# A helical minibinder against a Dyadobacter DUF6883 domain

This site on a DUF6883 domain-containing protein from Dyadobacter posed a problem of mixed chemistry. Its strands, helices and loops placed aromatic and aliphatic groups among arginines, lysines and a few acids. A binder had to cover the greasy parts while leaving each charge with either a partner or access to water.

Target sequence: MSKLPNCSEAVISRSKIEHYLLNPAHCEGKSKAMFFSKFGYSLANSSDFHESLRALACESLIIHIEERPPFGTRITTEGTLHTPDLRNPRVRIGWFFDRDDPKNIPRLITVIPVRSK

Starting binder sequence: GEGELSDEQWQALFEYDMNSESLKAKAKRKKKKMSPEARKIMKQAYNEVKAEVRRMHKAGIPVSAEQMGAMLMKRFKELLAQQ

Structure prediction before any mutation:
């Protein structure tokens, strides 16, 4: 199986987007915010970023699965992020499936750029 | 601002984020079985361990999810003993 399970139901937190991924003032996330800003994403269009990440949930492909009992499962996917400047960089996405969640819904943890192709 | 990390630095940040989430889940599960006092101590231990791991990653010292979990339980026990 090459796609993220239950990808259409993925939880992508707007708070994580606004306070971490696109927040240039966040000490741990500043590099990510700077990266995404080079491709046209900022707090001003964070809803577009959210929409692009939702598309990635189902368009990206699994490259690694790590079982982490008793907590759950980590899945790593890679795909092409649609960006306003159309350069569409390749990204790696971390997802977590909580063992306590009977619906097995993936939750986005983080996103980083990767070298393409 | 710095958006010019190496591939290795990007991957290290990725692992830190993923490991921090696992630690959060472990702390949350432990807190469900605890008194209010113990829950407060677990939250303190979680925050301390996360900060320490961040410092270690910035110093180039990798910390696995298993190591973080062990650090959490060790610190929690230490703080309980101070009660």
């Amino acid at each position: 199986m090459s796609k993220l399970p239950n990808c259409s139901e993925a939880v992508i937190s707007r708070s994580k987007i606004e306070h971490y991924l696109l927040n240039p003032a966040h000490c741990e996330g500043k590099s990510k915010a700077m990266f995404f800003s080079k491709f046209g994403y900022s707090l001003a269009n964070s809803s577009d970023f959210h929409e692009s990440l939702r598309a990635l949930a189902c368009e990206s492909l699994i490259i690694h699965i790590e079982e982490r009992p008793p907590f759950g499962t980590r899945i790593t996917t890679e795909g092409t992020l649609h960006t306003p400047d159309l350069r569409n960089p390749r990204v790696r996405i971390g997802w977590f499936f909580d063992r306590d969640d009977p619906k097995n819904i993936p939750r986005l943890i983080t996103v980083i750029p990767v070298r393409s192709k | 601002g710095e958006g010019e990390l190496s591939d290795e630095q990007w991957q290290a940040l990725f692992e830190y984020d993923m490991n921090s989430e696992s630690l959060k889940a472990k702390a949350k599960r432990k807190k469900k079985k605890m008194s209010p006092e113990a829950r407060k101590i677990m939250k303190q231990a979680y925050n301390e361990v996360k900060a320490e791991v961040r410092r270690m990653h910035k110093a180039g010292i990798p910390v696995s999810a298993e190591q973080m979990g062990a650090m959490l339980m060790k610190r929690f026990k230490e703080l309980l003993a101070q009660q």

Nothing was measured: every structure was computed, and every verdict on binding came from a prediction about the interface. The starting binder met the target mainly through its first helix. Each mutant was made from, and compared with, the best design so far, called the working design.

## The N-terminal loop and the helical contacts

The first mutant combined E2W, F14V and R54F. The backbone of binder Glu2 had hydrogen-bonded to target Ser31, and binder Arg54 had formed a salt bridge with target Glu28. Binder Phe14 had lain against target Thr76, Arg92, Ile93, Gly94, Thr110 and Ile112. Predicted affinity fell sharply relative to the working design. No reliable bound arrangement emerged. Valine would cover much less of the strands than phenylalanine, and an ion pair was removed too, but the effects could not be separated.

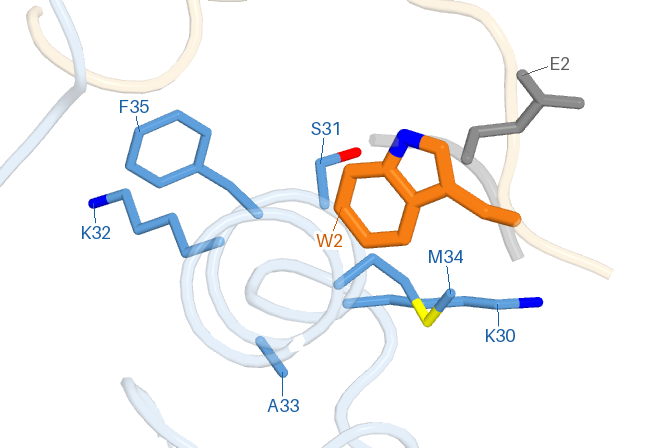
E2W laid onto the earlier pose near target Ser31, Lys32 and Phe35, with the old side chain gray, the new one orange and target residues blue. In every panel, a dashed line is a polar contact in that particular model; a bond that most other predictions lack is treated as absent in the text.

E66N changed a glutamate in the binder's third helix that only grazed target Arg68. Predicted binding held. Asn66 found no steady partner, and the original contact had probably been too marginal to miss.

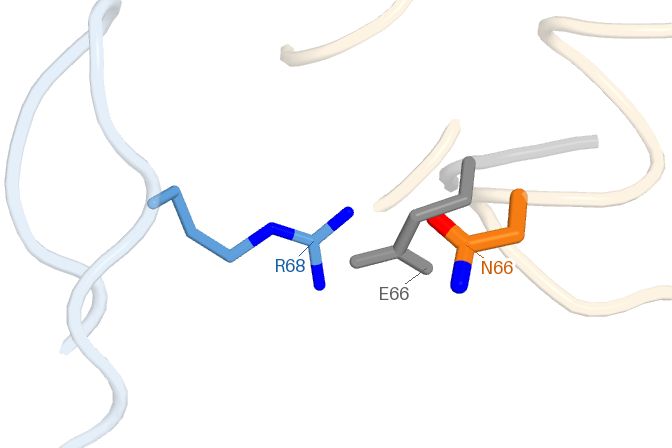
E66N beside target Arg68.

R29Q replaced a binder arginine that rested on target Phe71 and paired with target Asp100. With this substitution, affinity was expected to stay put. Gln29 kept the Phe71 contact without the salt bridge, while binder Glu21 picked up target Phe96. The ion pair apparently added little, as is common where water competes for both charges.

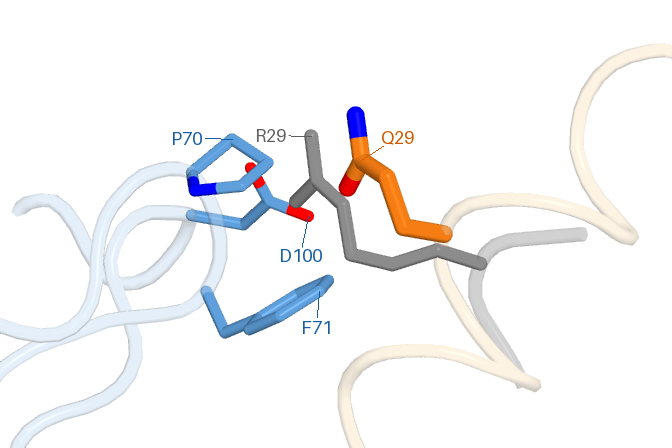
R29Q with target Pro70, Phe71 and Asp100.

G1V, E2D and F14Q came together. Binder Gly1 had no steady contact, Glu2 had its backbone bond to target Ser31, and Phe14 covered the strands around target Gly94. Here the substitutions greatly lowered predicted binding. The complex could not be modelled with confidence. Both mutants that removed the ring at position 14 had fared badly, suggesting a need for broad nonpolar cover, although both also altered position 2.

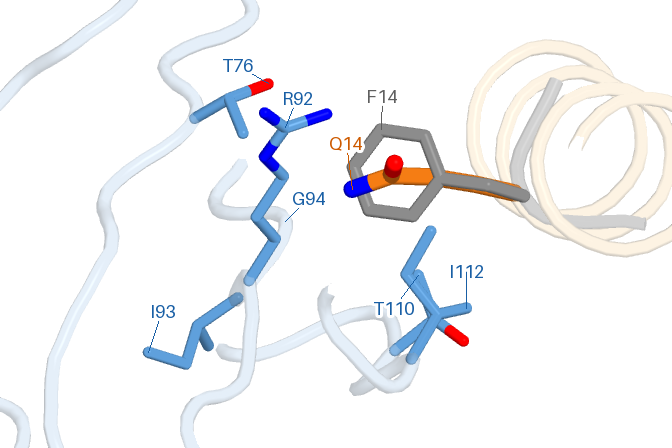
F14Q among target Thr76, Arg92, Ile93, Gly94, Thr110 and Ile112.

## The middle of the first helix and its neighbors

Y16R replaced a binder tyrosine that both leaned on and hydrogen-bonded to target Glu28. Computed affinity for the target decreased. Arg16 still touched Glu28, but its hydrogen bond went to target Tyr20, and no salt bridge appeared. Binder Glu21 gained target Phe96, whereas binder Leu13 lost target Lys32 and binder Met18 lost target Thr110. The flexible arginine may have seated the helix less well than the ring had, despite carrying the charge opposite to Glu28.

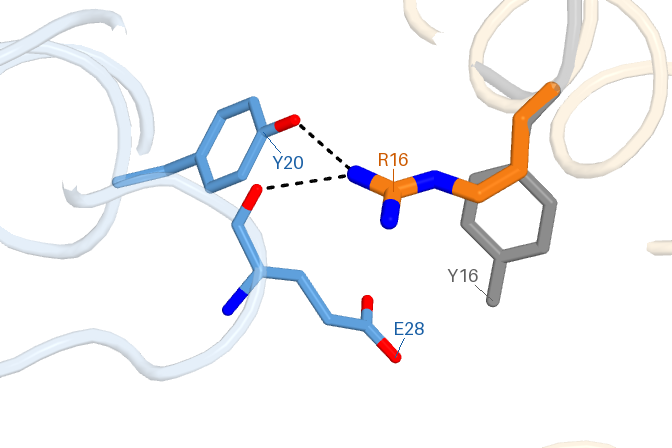
Y16R with target Tyr20 and Glu28.

E21R reversed the charge of a binder glutamate that paired with target Arg107 and lay against target Ile109. Modelled binding worsened greatly. The mutant had no trustworthy placement on the target. The likely cause was the loss of the salt bridge, compounded by a positive charge where Arg107 had met a negative one.

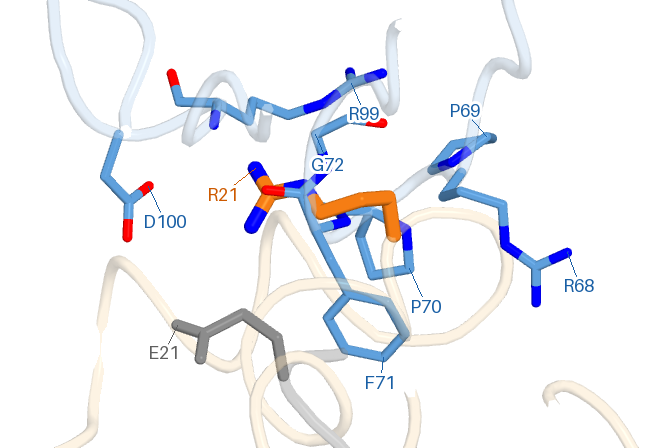
E21R superposed on the earlier pose, with target Arg68, Pro70, Phe71, Arg99 and Asp100.

R29H returned to the binder arginine that touched target Phe71 and Asp100. The prediction was that affinity would stay about where it was. His29 retained only Phe71, and binder Glu21 and Ala25 both gained target Phe96. As with glutamine, the bridge to Asp100 seemed dispensable.

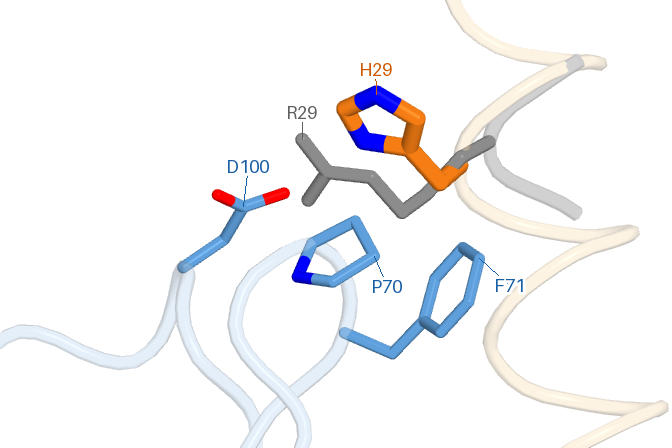
R29H with target Pro70, Phe71 and Asp100.

The next mutant carried L13Y, A25K and R29M. Binder Leu13 had rested against target Lys32, binder Ala25 and Arg29 had both touched target Phe71, and Arg29 had also paired with target Asp100. Together the substitutions lowered predicted binding. Tyr13 merely brushed target Glu28, Ser31 and Lys32. Lys25 and Met29 both kept Phe71, and Lys25 formed salt bridges with target Asp98 and Asp100. Those new ion pairs evidently did not rescue the mutant. Poorer packing at position 13 was one plausible, unisolated cause.

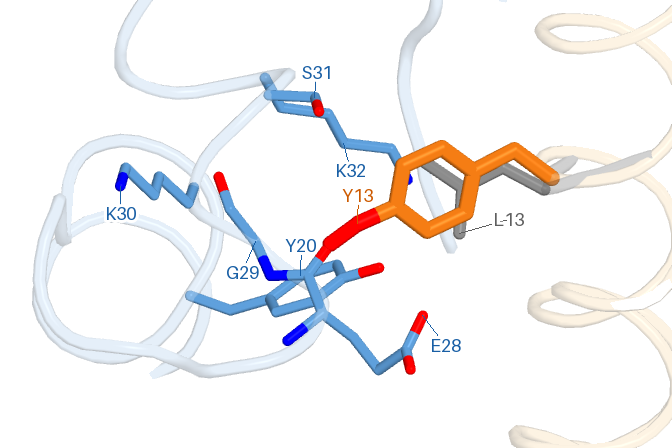
L13Y near target Tyr20, Glu28, Ser31 and Lys32.

L5F, M18Q and E21L were then combined. Binder Leu5 had touched target Ser31. Binder Met18 had lain across target Arg74, Gly94, Ile109 and Thr110, with a backbone hydrogen bond to Arg74, and Glu21 had met target Arg107 and Ile109. Predicted affinity dropped far below that of the working design. No dependable complex was obtained. Losing the acid at position 21 could have sufficed, though a polar amide in place of methionine may also have cost packing.

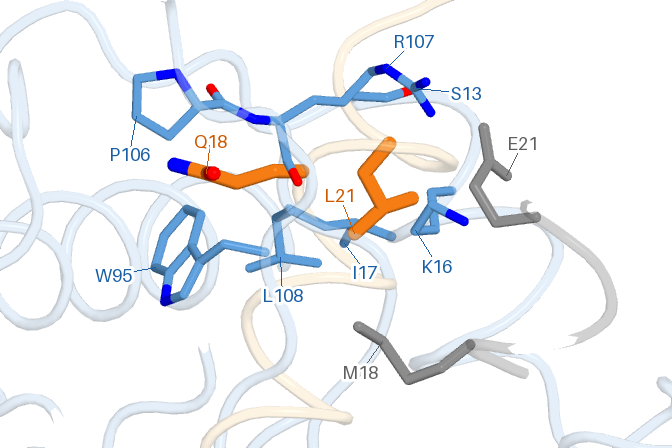
M18Q and E21L laid onto the earlier pose, with target Lys16, Ile17, Trp95, Arg107 and Leu108.

W10Y, Q11E and D17E altered neighboring turns of the helix. Binder Trp10 had packed among target Ser31, Lys32, Phe35, Ile112 and Pro113, and binder Gln11 had hydrogen-bonded to target Arg92. Binder Asp17 had hydrogen-bonded to target Tyr20 and Thr110 and paired with target Lys32. Binding was computed to worsen greatly. The model gave no credible binding mode. Tyrosine might have underfilled the space occupied by the indole, but this mutant could not single out any substitution.

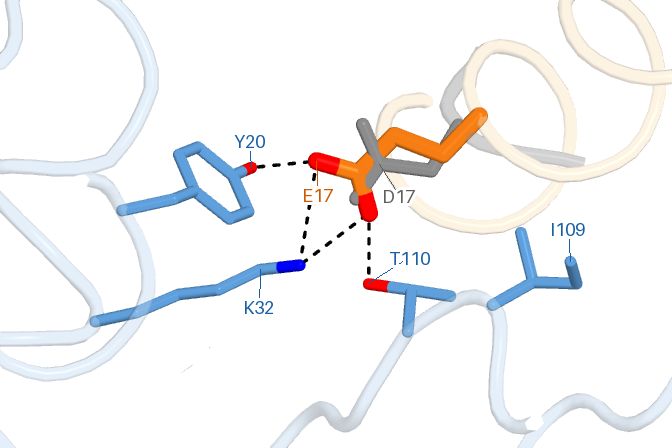
D17E with target Tyr20, Lys32, Ile109 and Thr110.

E21D shortened the binder glutamate that met target Arg107 and Ile109 by one methylene. With this change, affinity was predicted to decrease. The bound position again became uncertain, even though the charge was preserved. Read alongside the arginine and leucine mutants, this suggested that the site needed both an acid and enough length to carry it past Ile109 to Arg107.

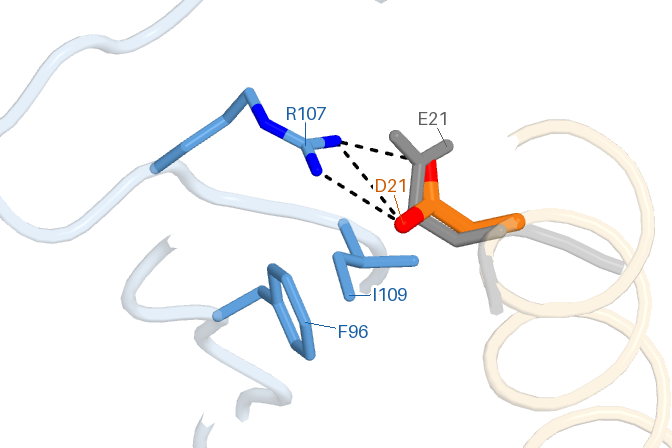
E21D with target Phe96, Arg107 and Ile109.

## The Pro70–Phe71 loop and the polar contacts along the helix

K26Y replaced a binder lysine that lay against target Phe71. Here the substitution greatly raised predicted binding, and the mutant became the working design. Tyr26 covered both target Pro70 and Phe71. Nearby, binder Ser22 gained Phe71, binder Ala25 gained target Phe96, and binder Arg29 hydrogen-bonded to the Pro70 backbone. A flat, rigid ring probably suited the proline and phenylalanine rings better than a flexible charged chain, helping this stretch of helix settle against the loop.

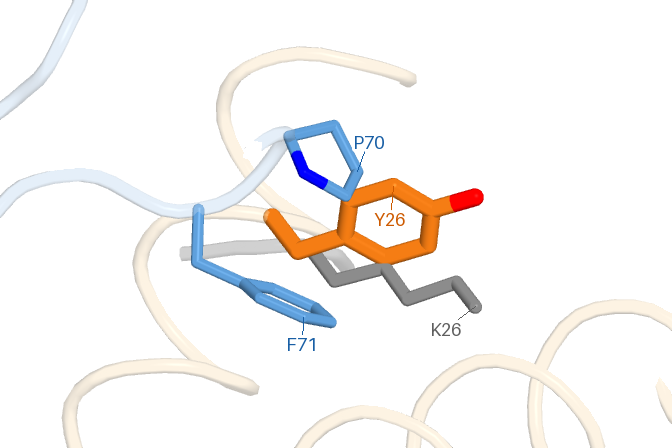
K26Y against target Pro70 and Phe71.

E15D, D17E and R29Q were added to that background. Binder Glu15 had paired with target Arg74, and Asp17 had engaged target Tyr20, Thr110 and Lys32. Binder Arg29, besides bonding to the Pro70 backbone, had touched target Asp100 and sat close to the like charge of target Arg99. Predicted affinity increased over the working design, and all three substitutions were carried forward with Tyr26.

Asp15 had no steady contact, but binder Ser22 regained a hydrogen bond to target Arg74. Glu17 kept the same partners as the aspartate, and Gln29 only skimmed target Arg99 and Asp100. Relief of repulsion from Arg99 may have helped in this background, although R29Q had earlier been neutral and none of the three could be credited individually. The result also suggested that D17E had not, by itself, sunk the mutant containing W10Y and Q11E.

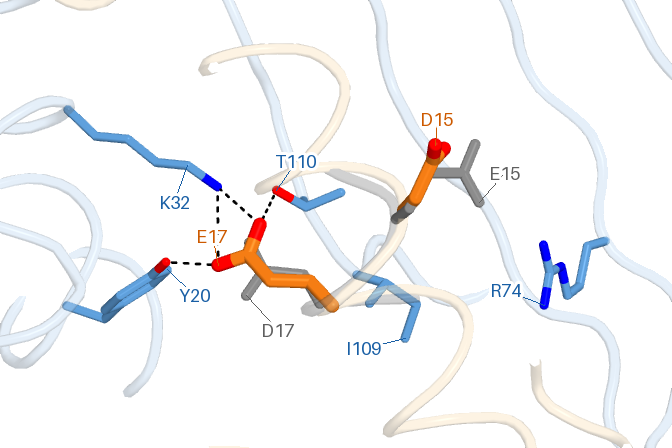
D17E and E15D with target Tyr20, Lys32, Arg74, Ile109 and Thr110.

## The N-terminal rim and the strand face

E4L changed a glutamate in the binder's opening loop that scarcely reached target Lys38. Modelled binding held, and the substitution was not kept. Leu4 settled against target Met34, a chemically sensible pairing that was perhaps too peripheral to matter.

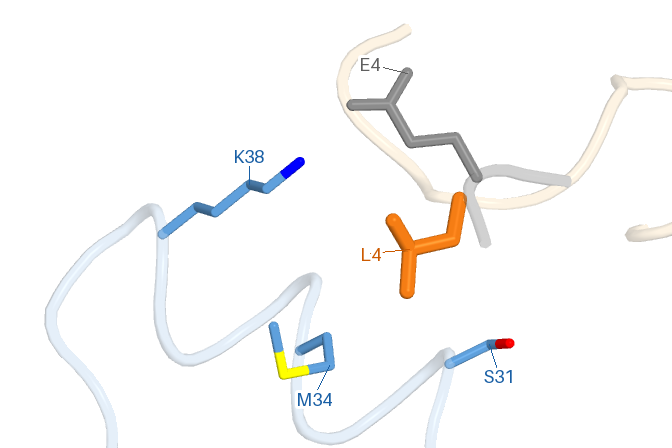
E4L near target Ser31, Met34 and Lys38.

F14Y, E17A and E21D were tried together. Binder Phe14 had covered the strands, Glu17 had linked target Tyr20, Thr110 and Lys32, and Glu21 had touched target Phe96 and Ile109 while pairing with Arg107. Affinity was expected to fall steeply. No convincing complex resulted. Alanine could make none of the side-chain polar bonds at position 17, and E21D had already been unfavorable alone, so the two acid positions were reasonable suspects.

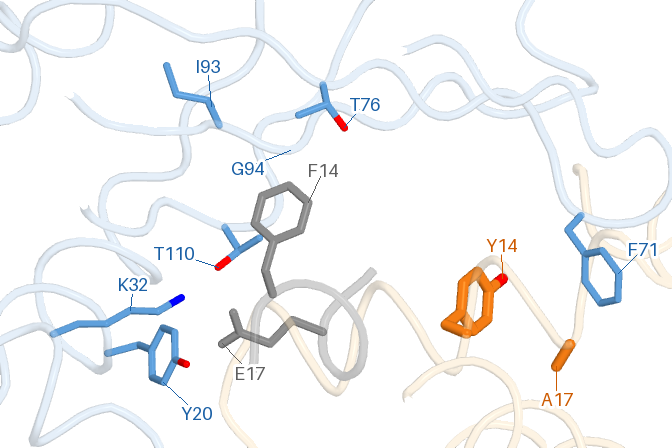
F14Y and E17A superposed on the earlier pose, with target Tyr20, Lys32, Thr76, Gly94 and Thr110.

F14Y was also made alone, adding a hydroxyl to the binder ring that lay over target Gly94 and its neighbors. Here the substitution kept predicted binding steady, and the working design retained phenylalanine. Tyr14 hydrogen-bonded to target Thr76 and preserved the packing except against Arg92. The ring seemed to be what counted, with the new bond perhaps only repaying the cost of taking the hydroxyl out of water. This pointed further toward E17A and E21D in the preceding mutant.

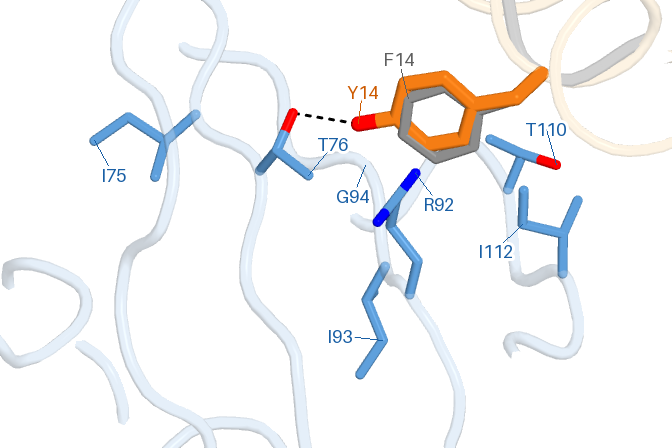
F14Y with target Thr76, Arg92, Ile93, Gly94, Thr110 and Ile112.

Another mutant combined L13H, N19K and K32I. Binder Leu13 had rested on target Lys32, binder Asn19 had hydrogen-bonded to target Arg74, and the binder's own Lys32 had paired with target Asp100. Computed affinity decreased greatly against the working design. The binder could not be placed with confidence. Lys19 might have been repelled by Arg74, but a leucine contact and an ion pair were disturbed at the same time, leaving the cause open.

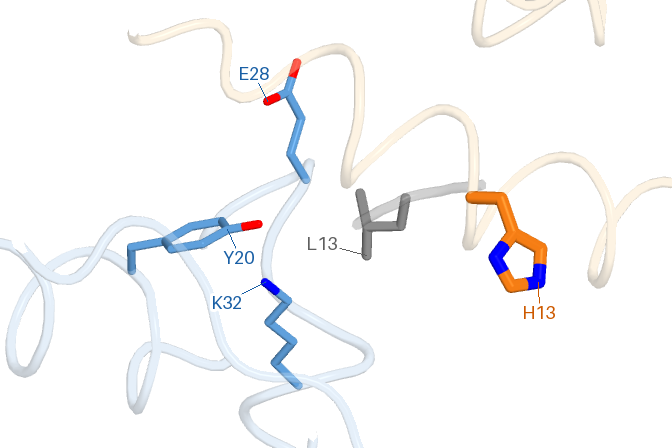
L13H laid onto the earlier pose near target Tyr20, Glu28 and Lys32.

## The assembled interface

The best design overall carried E15D, D17E, K26Y and R29Q. It was predicted to bind far better than the starting binder, and its interface was modelled with confidence.

Final binder sequence: GEGELSDEQWQALFDYEMNSESLKAYAKQKKKKMSPEARKIMKQAYNEVKAEVRRMHKAGIPVSAEQMGAMLMKRFKELLAQQ

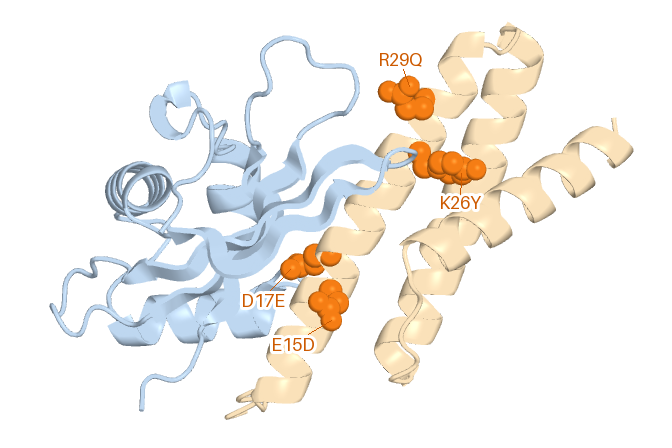
The whole final complex, with the target pale blue, the binder pale orange and the side chains that differ from the start as orange spheres.

The predictions favored a helix that laid large nonpolar side chains along the target. The clearest gain came from tyrosine at binder position 26, against target Pro70 and Phe71. Position 14 accepted phenylalanine or tyrosine over the strands around target Gly94. Binder Trp10, near target Phe35 and Ile112, Leu13, on target Lys32, and Met18, on target Ile109, also appeared worth keeping, though they were changed only in combinations.

Among the polar positions, the predictions favored glutamate at binder position 21, long enough to reach target Arg107. An acid of either length at position 17 met target Tyr20, Thr110 and Lys32. Tyrosine was preferred to arginine at position 16, beside target Glu28, and the neutral Asn19 and Ser22 served as hydrogen-bond partners for target Arg74. Binder positions 4, 29 and 66 were tolerant of the single substitutions tried.

The changes to avoid, by these predictions, were shortening or reversing the acid at position 21 and, less certainly, removing the ring at 14 or the acid at 17. Extra salt bridges or an added contact at the rim were no assurance of stronger predicted binding.